# Designing a minibinder against ribosomal protein uL22

How do you grip a protein surface crowded with positive charge? The site in question, on large ribosomal subunit protein uL22 from unclassified Candidatus Omnitrophota, presented many arginines interspersed with amide and hydrophobic side chains. Each polar group that a binder covers gives up some contact with water, and the binder has to offer something in return.

The target sequence: MEARAVTKYIRIAPRKMRLVINQVRFKPVKRALDTLARLNKKAARLVEKTLKSAEANAKDLKMDESRLFVRDIRADGGPSLKRYMSRSMGRADVILKRSTHLRVVLGEREVRVQAPESTKETKPSKAESPKSVKKPRVQRKAAGASK

The starting design, a helical minibinder of 94 residues: SFMEEEIKRRVVEEGERVIKEYEGKPAEEIYDKAMQVIEGFYEEYEDERYRMLVFYYMNKYLLEYLLEKGPKDPAREEIIKNLKENLKTIEESQ

Predicted complex (target, then binder):
Amino acid sequence: MEARAVTKYIRIAPRKMRLVINQVRFKPVKRALDTLARLNKKAARLVEKTLKSAEANAKDLKMDESRLFVRDIRADGGPSLKRYMSRSMGRADVILKRSTHLRVVLGEREVRVQAPESTKETKPSKAESPKSVKKPRVQRKAAGASK
Amino acid sequence: SFMEEEIKRRVVEEGERVIKEYEGKPAEEIYDKAMQVIEGFYEEYEDERYRMLVFYYMNKYLLEYLLEKGPKDPAREEIIKNLKENLKTIEESQ
């Protein structure tokens, strides 16, 4: 089960965003928020905001907030915005201002389970329904677009 | 396990391609490209353990490269710090 949040059109270049998001990838959400809070960067505030939105979505899905971790986080390039320089230089200059789409995906991590019976219940509960093993059913989110 | 070794091998191969393609580029560009390669692996691997291994081995490979042979541009110190923190975080979660 996953909780997601996306913030689009961030006026920060994707490369600058990646330096921040790679410091929180795979961390428990609370440690990720602590890390972001100590960074004095605008990118960190935006990642923090998006991460908090994903955490709220996880709560709405009834996920265990104490086991949330950053399963995936990425900064994709968004549309570039044109900015025109003053004509005081004798001609129009165009500066491209890059933008970023930030996507956060949270999952639940085993804390340190000691599930004596193999964890979960795939035991021989007769549900021979194939794949009674918790499925990441093929492609369930492999494309990220299918539901 | 056999999957872990395969992932390590594939990640190192792609890291070598990045370094070869970006020879002469600043460390920040090499780092950025390597992170994009990681995201490509994530589209292939959905299992959390495999994604963590991809991230781990790419960070480890880049760190070793930057410490030994990589560009000496001023920004490399921040990248090295980030790589060390990423590895420490993963190692502590195990």
């Amino acid at each position: 089960m996953e909780a997601r949040a996306v913030t689009k059109y961030i006026r920060i270049a994707p490369r600058k965003m990646r330096l921040v998001i790679n410091q929180v990838r795979f961390k428990p959400v609370k440690r990720a928020l602590d890390t972001l809070a100590r960074l004095n960067k605008k990118a960190a505030r935006l990642v923090e905001k998006t991460l908090k939105s994903a955490e709220a979505n996880a709560k709405d899905l009834k996920m265990d907030e104490s086991r949330l971790f950053v399963r995936d986080i990425r900064a994709d390039g968004g549309p570039s915005l044109k900015r025109y320089m003053s004509r005081s230089m004798g001609r129009a200059d165009v500066i491209l201002k890059r933008s970023t789409h930030l996507r956060v995906v949270l999952g639940e991590r085993e804390v340190r389970v000691q599930a004596p019976e193999s964890t979960k219940e795939t035991k021989p509960s007769k549900a021979e329904s194939p794949k009674s093993v918790k499925k990441p059913r093929v492609q369930r989110k492999a494309a990220g677009a299918s539901k | 396990s056999f999957m872990e070794e395969e992932i390590k091998r594939r990640v190192v191969e792609e890291g070598e391609r990045v370094i070869k393609e970006y020879e002469g580029k600043p460390a920040e560009e090499i780092y950025d490209k390597a992170m994009q390669v990681i995201e490509g692996f994530y589209e292939e691997y959905e299992d959390e353990r495999y994604r963590m291994l991809v991230f781990y081995y790419m960070n480890k490979y880049l760190l070793e490269y930057l410490l030994e042979k990589g560009p000496k541009d001023p920004a490399r110190e921040e990248i090295i710090k980030n790589l060390k923190e990423n590895l420490k975080t993963i190692e502590e979660s195990q």

All structures and binding outcomes here came from computed models of the complex, not from measurement.

In the starting model, binder helix 2 lay along target R15, R18, L19 and N22. Helix 3 met target R25, F26 and F69, while helix 4 reached target Q23, K27 and R31. In each round, a script made substitutions in the best design so far, which we will call the reference.

## 1. E to P at position 46

Binder E46 sat in the loop between helices 2 and 3, without any lasting contact with the target. With proline there, the predicted effect was positive, and this design became the reference.

P46 made no consistent contact either. Elsewhere, binder E29 formed a salt bridge with target R15, while binder E28 stopped resting against that arginine. Proline restricts the backbone and may have steadied the loop, but the contacts themselves did not explain the gain.

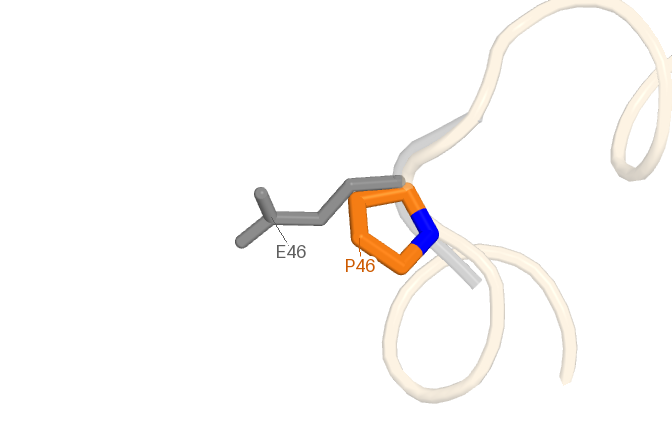
E to P at binder position 46, with the old binder overlaid on the new pose, the old side chain gray and the new one orange; target residues, blue in close-ups, were too distant to draw here. Here and below, any dashes link polar atoms that lie close in one sampled model; the text follows the consensus of the predictions, so the two can differ.

## 2. F to Y at position 55

Binder F55, in helix 3, lay against target R25 and F26. Tyrosine added just a hydroxyl to its ring. The variant underperformed in silico and was set aside.

Y55 hydrogen-bonded to the backbone of target N22 and still touched F26, but it lost R25 and the pose shifted. Accommodating the hydroxyl probably drew the ring out of place. A new hydrogen bond does not necessarily repay the packing it disturbs.

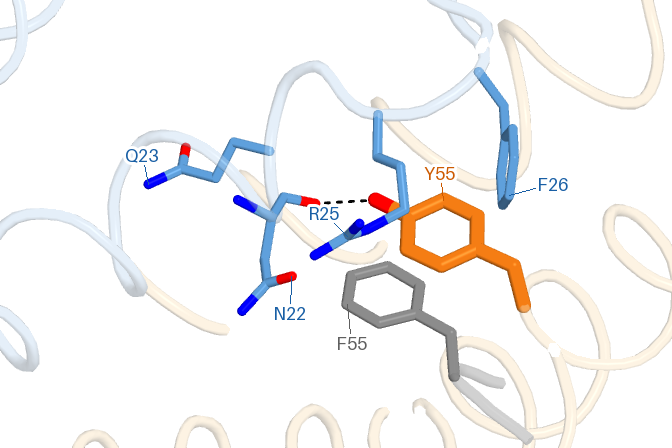
F to Y at binder position 55, with target N22, Q23, R25 and F26.

## 3. F to L at position 55

Here the same ring, beside target R25 and F26, gave way to leucine, another hydrophobic residue. The predicted effect was strongly negative, and the reference kept F55.

The binder could no longer be placed reliably on the target, so there were no new contacts to interpret. Hydrophobicity alone was apparently insufficient. A flat ring can lie against both an arginine and another ring in a way that a smaller, branched chain may not.

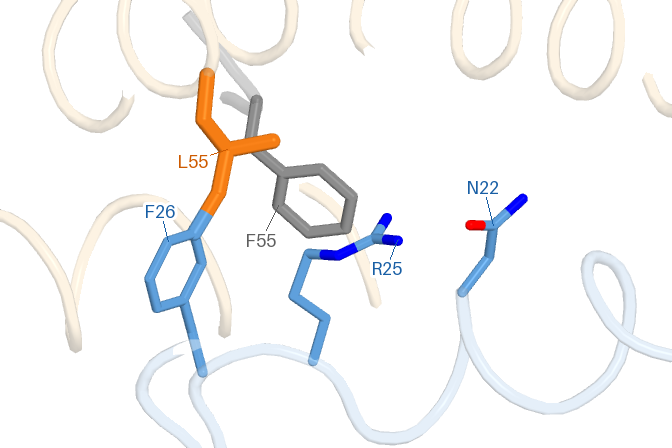
F to L at binder position 55, with target N22, R25 and F26.

## 4. M to Q at position 35 and T to D at position 89

Binder M35, in helix 2, touched target N22, and binder T89, in helix 4, touched target K27. With both replaced, the design probably underperformed in silico, and neither substitution was kept.

Q35 still met target N22, while D89 lay against target R31 in a shifted pose. Binder E85 gained a salt bridge to target R38, and binder N86 a hydrogen bond to target K27. However, binder E48 left target F69, and binder E92 lost its salt bridge to target R31. The rearrangement may have cost more than it returned, though neither substitution could be singled out.

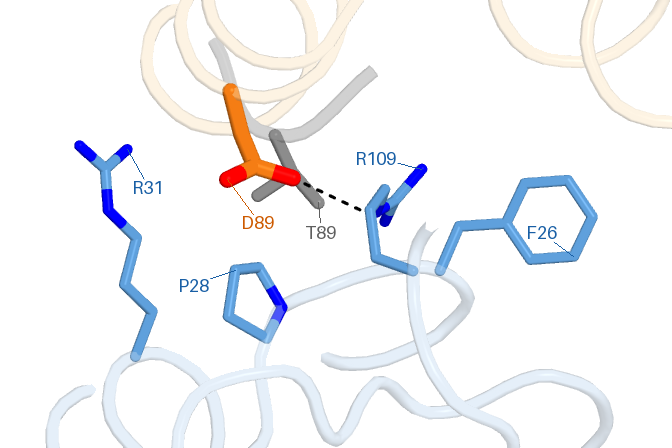
T to D at binder position 89, with the old binder overlaid on the new pose, beside target F26, P28, R31 and R109.

## 5. M to L at position 52

Binder M52, in helix 3, rested on target F26. Leucine offered similar bulk in a different shape. Its predicted effect was negative, so methionine stayed.

L52 still reached target F26, but the binder moved. Methionine's flexible, unbranched chain may have fitted around the ring in a way that leucine could not without displacing its neighbours.

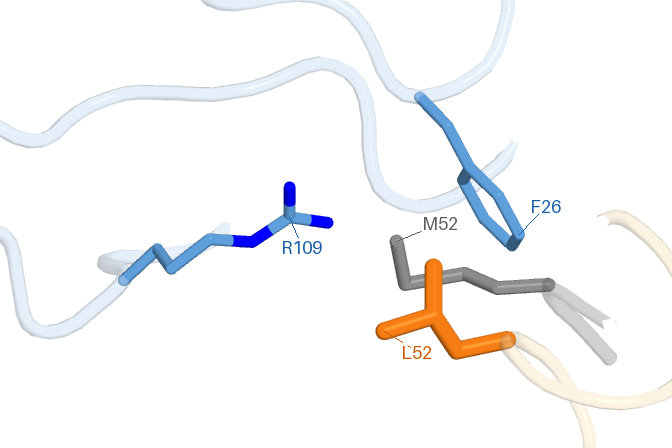
M to L at binder position 52, with target F26 and R109.

## 6. F to Q at position 55

This round put a polar amide where binder F55 met target R25 and F26. The variant underperformed in silico by a wide margin and was discarded.

As with leucine, no dependable arrangement of the complex emerged. Glutamine and leucine differ in polarity but both lack a ring, which suggested that the broad aromatic face was what mattered.

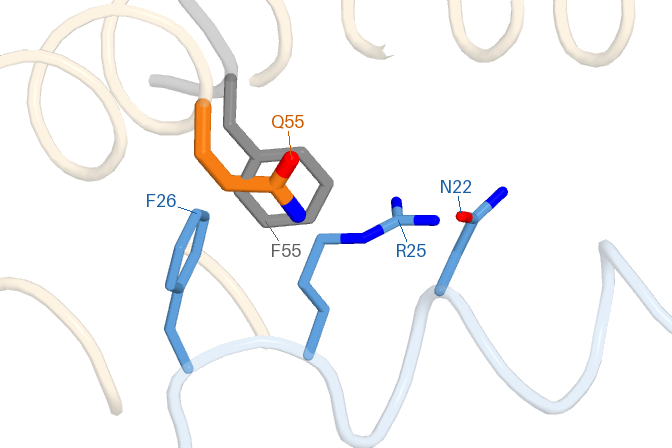
F to Q at binder position 55, with target N22, R25 and F26.

## 7. E to V at position 48 and S to Y at position 93

Binder E48, in helix 3, lay against target F69 and formed a salt bridge with target R71. Binder S93, at the end of helix 4, only grazed target R109. The predicted effect of replacing both was strongly positive, and the pair entered the reference.

V48 gave up the salt bridge but stayed against target F69. Y93 settled against target R109, with a backbone hydrogen bond as well. Binder M52 now reached target F69, and binder T89 touched target F26 and hydrogen-bonded to K27. Better coverage of the target's phenylalanines plausibly outweighed the lost charge pair, although the credit could not be divided between the substitutions.

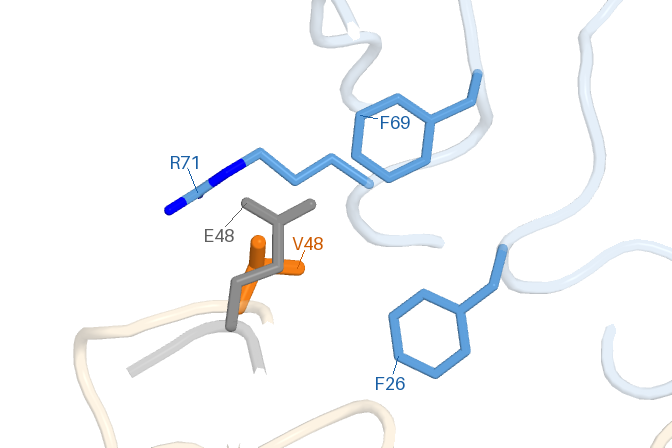
E to V at binder position 48, with target F26, F69 and R71.

## 8. Y to S at position 31 and F to L at position 55

Binder Y31, in helix 2, covered target L19 and N22, while binder F55 covered target R25 and F26. With smaller residues at both positions, the design heavily underperformed in silico, and the reference stood.

The model gave no trustworthy placement for the binder. Leucine at 55 had already done that alone, so this round revealed little about serine at 31.

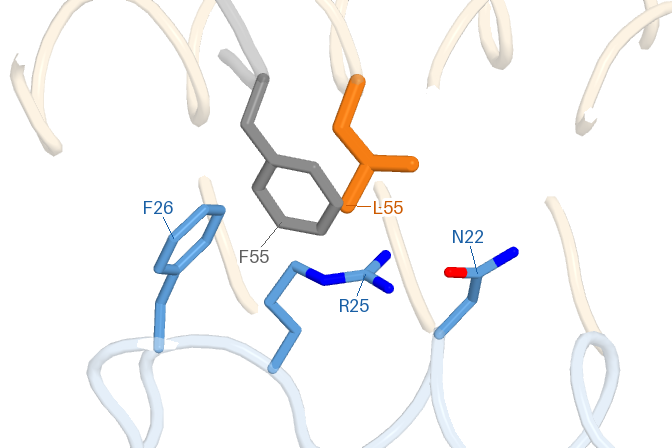
F to L at binder position 55, shown beside target N22, R25 and F26.

## 9. R to Q at position 51 and E to K at position 77

Binder R51, in helix 3, just brushed target F26, and binder E77, in helix 4, had no regular partner on the target. The predicted effect was essentially neutral, and the reference was left unchanged.

Q51 hydrogen-bonded to target R71, which also gained a backbone hydrogen bond with binder P46. K77 found no stable contact. Perhaps the new bonds merely replaced bonds to water, or the lysine offset a small benefit.

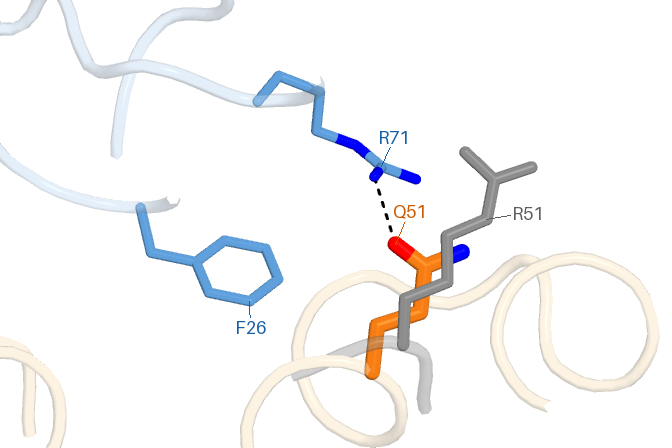
R to Q at binder position 51, with target F26 and R71.

## 10. L to M at position 62 and Y to D at position 93

Binder L62, in helix 3, made no sustained target contact, whereas binder Y93 held target R109 through packing and a backbone hydrogen bond. The predicted effect was sharply negative, and both substitutions were dropped.

M62 remained unengaged. D93 formed a salt bridge with target R31 but let go of R109. Binder M52 lost target F69, and binder T89 lost target F26 and its hydrogen bond to K27. Removing the tyrosine seemed the likelier cause, since it accompanied the reversal of gains from round 7, but an internal effect of M62 could not be excluded.

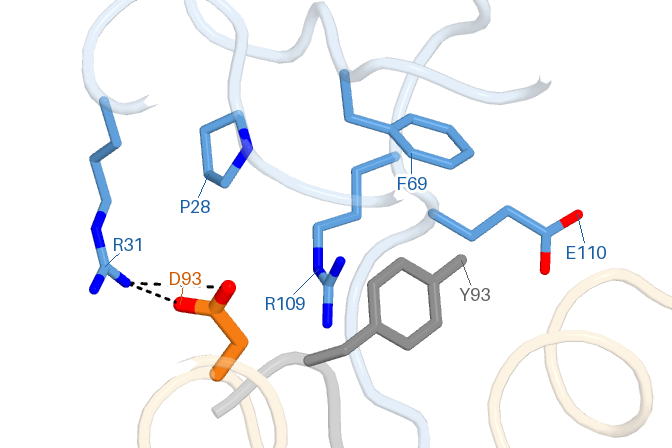
Y to D at binder position 93, with target P28, R31, F69, R109 and E110.

## 11. Q to D at position 36 and E to K at position 92

Binder Q36, in helix 2, leaned on target R18, and binder E92, in helix 4, formed a salt bridge with target R31. This variant greatly underperformed in silico and was not carried forward.

The shorter D36 scarcely reached target R18, and K92 had no steady partner. Binder T89 again lost target F26 and its hydrogen bond to K27. Reversing a charge beside an arginine was a plausible cost, as was the reduced packing at 36, and the round did not separate them.

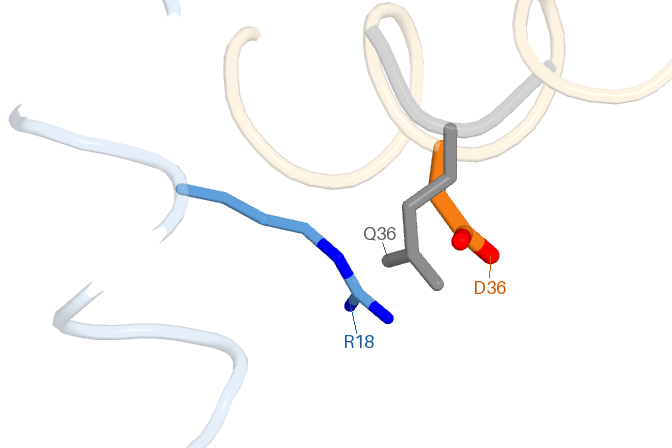
Q to D at binder position 36, with target R18.

## 12. R to Q at position 51 and N to I at position 82

Binder R51 had only glancing contact with target F26. Binder N82, in helix 4, lay against target Q23 and hydrogen-bonded to it. The double substitution outperformed the reference in silico and took its place.

Binder Q51 and the P46 backbone again hydrogen-bonded to target R71. I82 lost the hydrogen bond to target Q23 but kept the packing. Because Q51 had brought no net gain alongside K77, isoleucine may have made the difference, perhaps by being easier to bury and better suited to a helix than asparagine. Neither substitution was tested alone, however.

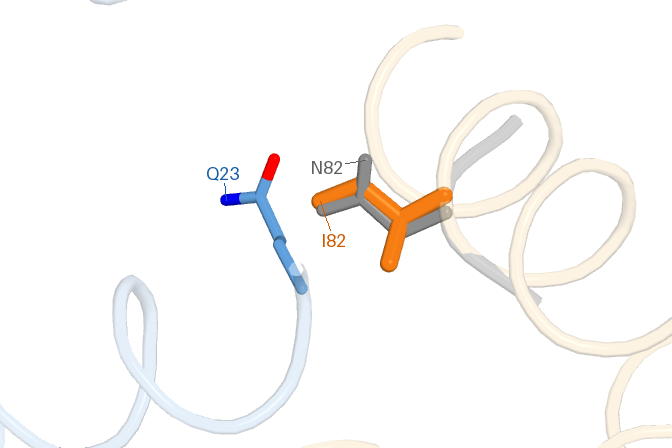
N to I at binder position 82, with target Q23.

## 13. E to G at position 39 and F to L at position 55

Binder E39, in helix 2, made marginal contact with target R18, and binder F55 still lay across target R25 and F26. The predicted effect was large and negative, so the reference held.

G39 had no persistent contact. L55 touched target F26 but not R25, and binder Y42 gained contact with F26 as binder T89 lost it. This fitted the earlier leucine results, although glycine may also have loosened helix 2.

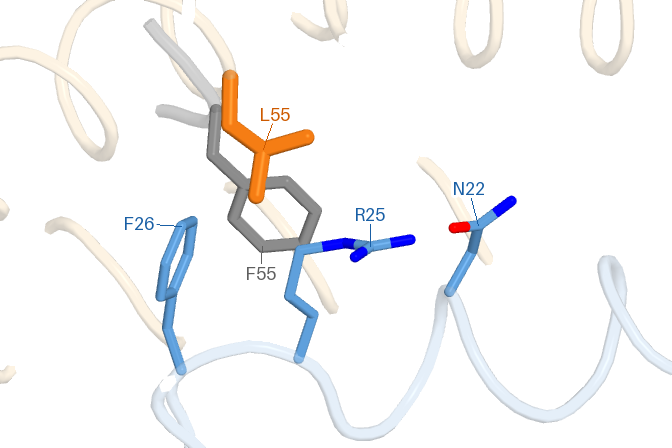
F to L at binder position 55, drawn with target N22, R25 and F26.

## 14. F to W at position 55 and T to E at position 89

Binder F55 met target R25 and F26, while binder T89 touched target F26 and K27 and hydrogen-bonded to the latter. With larger residues at both positions, the design underperformed in silico and was set aside.

W55 kept the old ring's partners and added target N22. E89 lay against target K27 and R31, forming a salt bridge with R31, but lost F26 and the hydrogen bond. Binder I90 also left target F26, and binder E28 came off target L19. Poorer coverage of F26 may explain the result, but either substitution could have caused it.

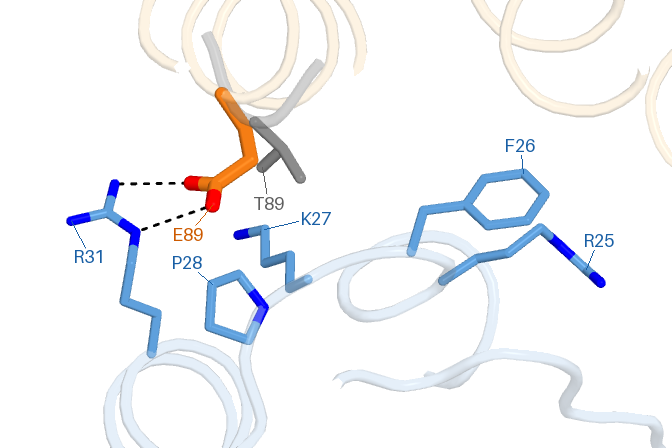
T to E at binder position 89, with target R25, F26, K27, P28 and R31.

## 15. P to Y at position 46 and M to T at position 52

Binder P46, in the loop, made a backbone hydrogen bond to target R71, and binder M52 spanned target F26 and F69. The predicted effect was negative, and neither substitution was retained.

Y46 preserved the backbone bond, but T52 hardly reached target F26 and the pose changed. Binder Y42 and Q51 moved against that ring, and binder Y93 met target P28. Meanwhile, binder T89 and I90 left target F26, and T89 lost its hydrogen bond to target K27. Like leucine, threonine probably lacked methionine's reach, though losing the proline may have contributed.

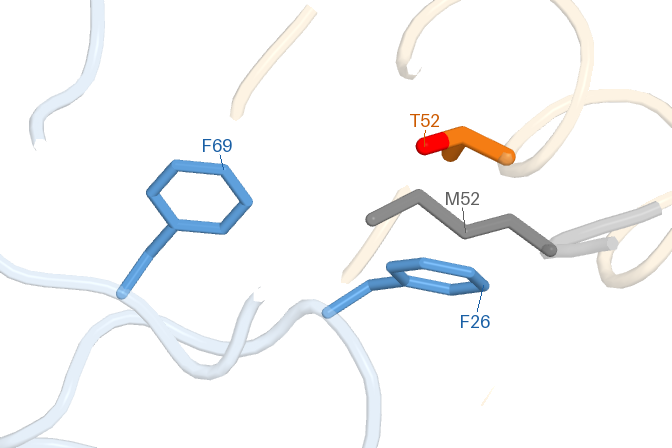
M to T at binder position 52, with target F26 and F69.

## The resulting design

The best design overall came from round 12 and carried the new residues P46, V48, Q51, I82 and Y93. It far outperformed the starting design in silico, with a confidently predicted interface.

Its sequence: SFMEEEIKRRVVEEGERVIKEYEGKPAEEIYDKAMQVIEGFYEEYPDVRYQMLVFYYMNKYLLEYLLEKGPKDPAREEIIKILKENLKTIEEYQ

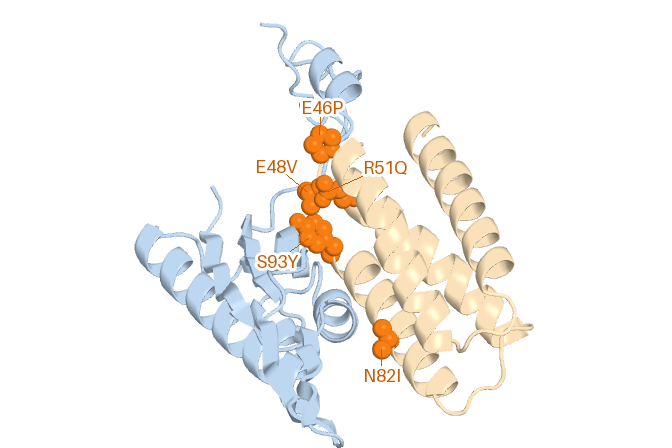
The whole final complex, with the target pale blue, the binder pale orange and the side chains that differ from the start as orange spheres.

## What this target wants from a binder

Despite the site's positive charge, the predictions favored close packing around target F26 and F69. On binder helix 3, that meant phenylalanine at 55 to span target R25 and F26, flexible methionine at 52, and a compact nonpolar residue at 48. On helix 4, binder T89 and I90 covered target F26, while tyrosine at 93 met target F69 and R109. The support for V48 and Y93 came as a pair, as did that for a neutral amide at 51 and isoleucine at 82. Proline was favored in the loop at 46.

Around this centre, the best model paired binder E28, D32, E85 and E92 with target R15, R18, K27 and R31, respectively. Binder Y31, M35 and Q36 added packing along helix 2, although these positions were never tested individually.

The predictions argued against removing the ring at 55 or adding a hydroxyl to it, and against branched residues at 52. Paired substitutions also cautioned against lysine at 92 and acids at 36, 89 or 93. Above all, they disfavored gaining a salt bridge or hydrogen bond at the expense of packing around target R25, F26 and F69.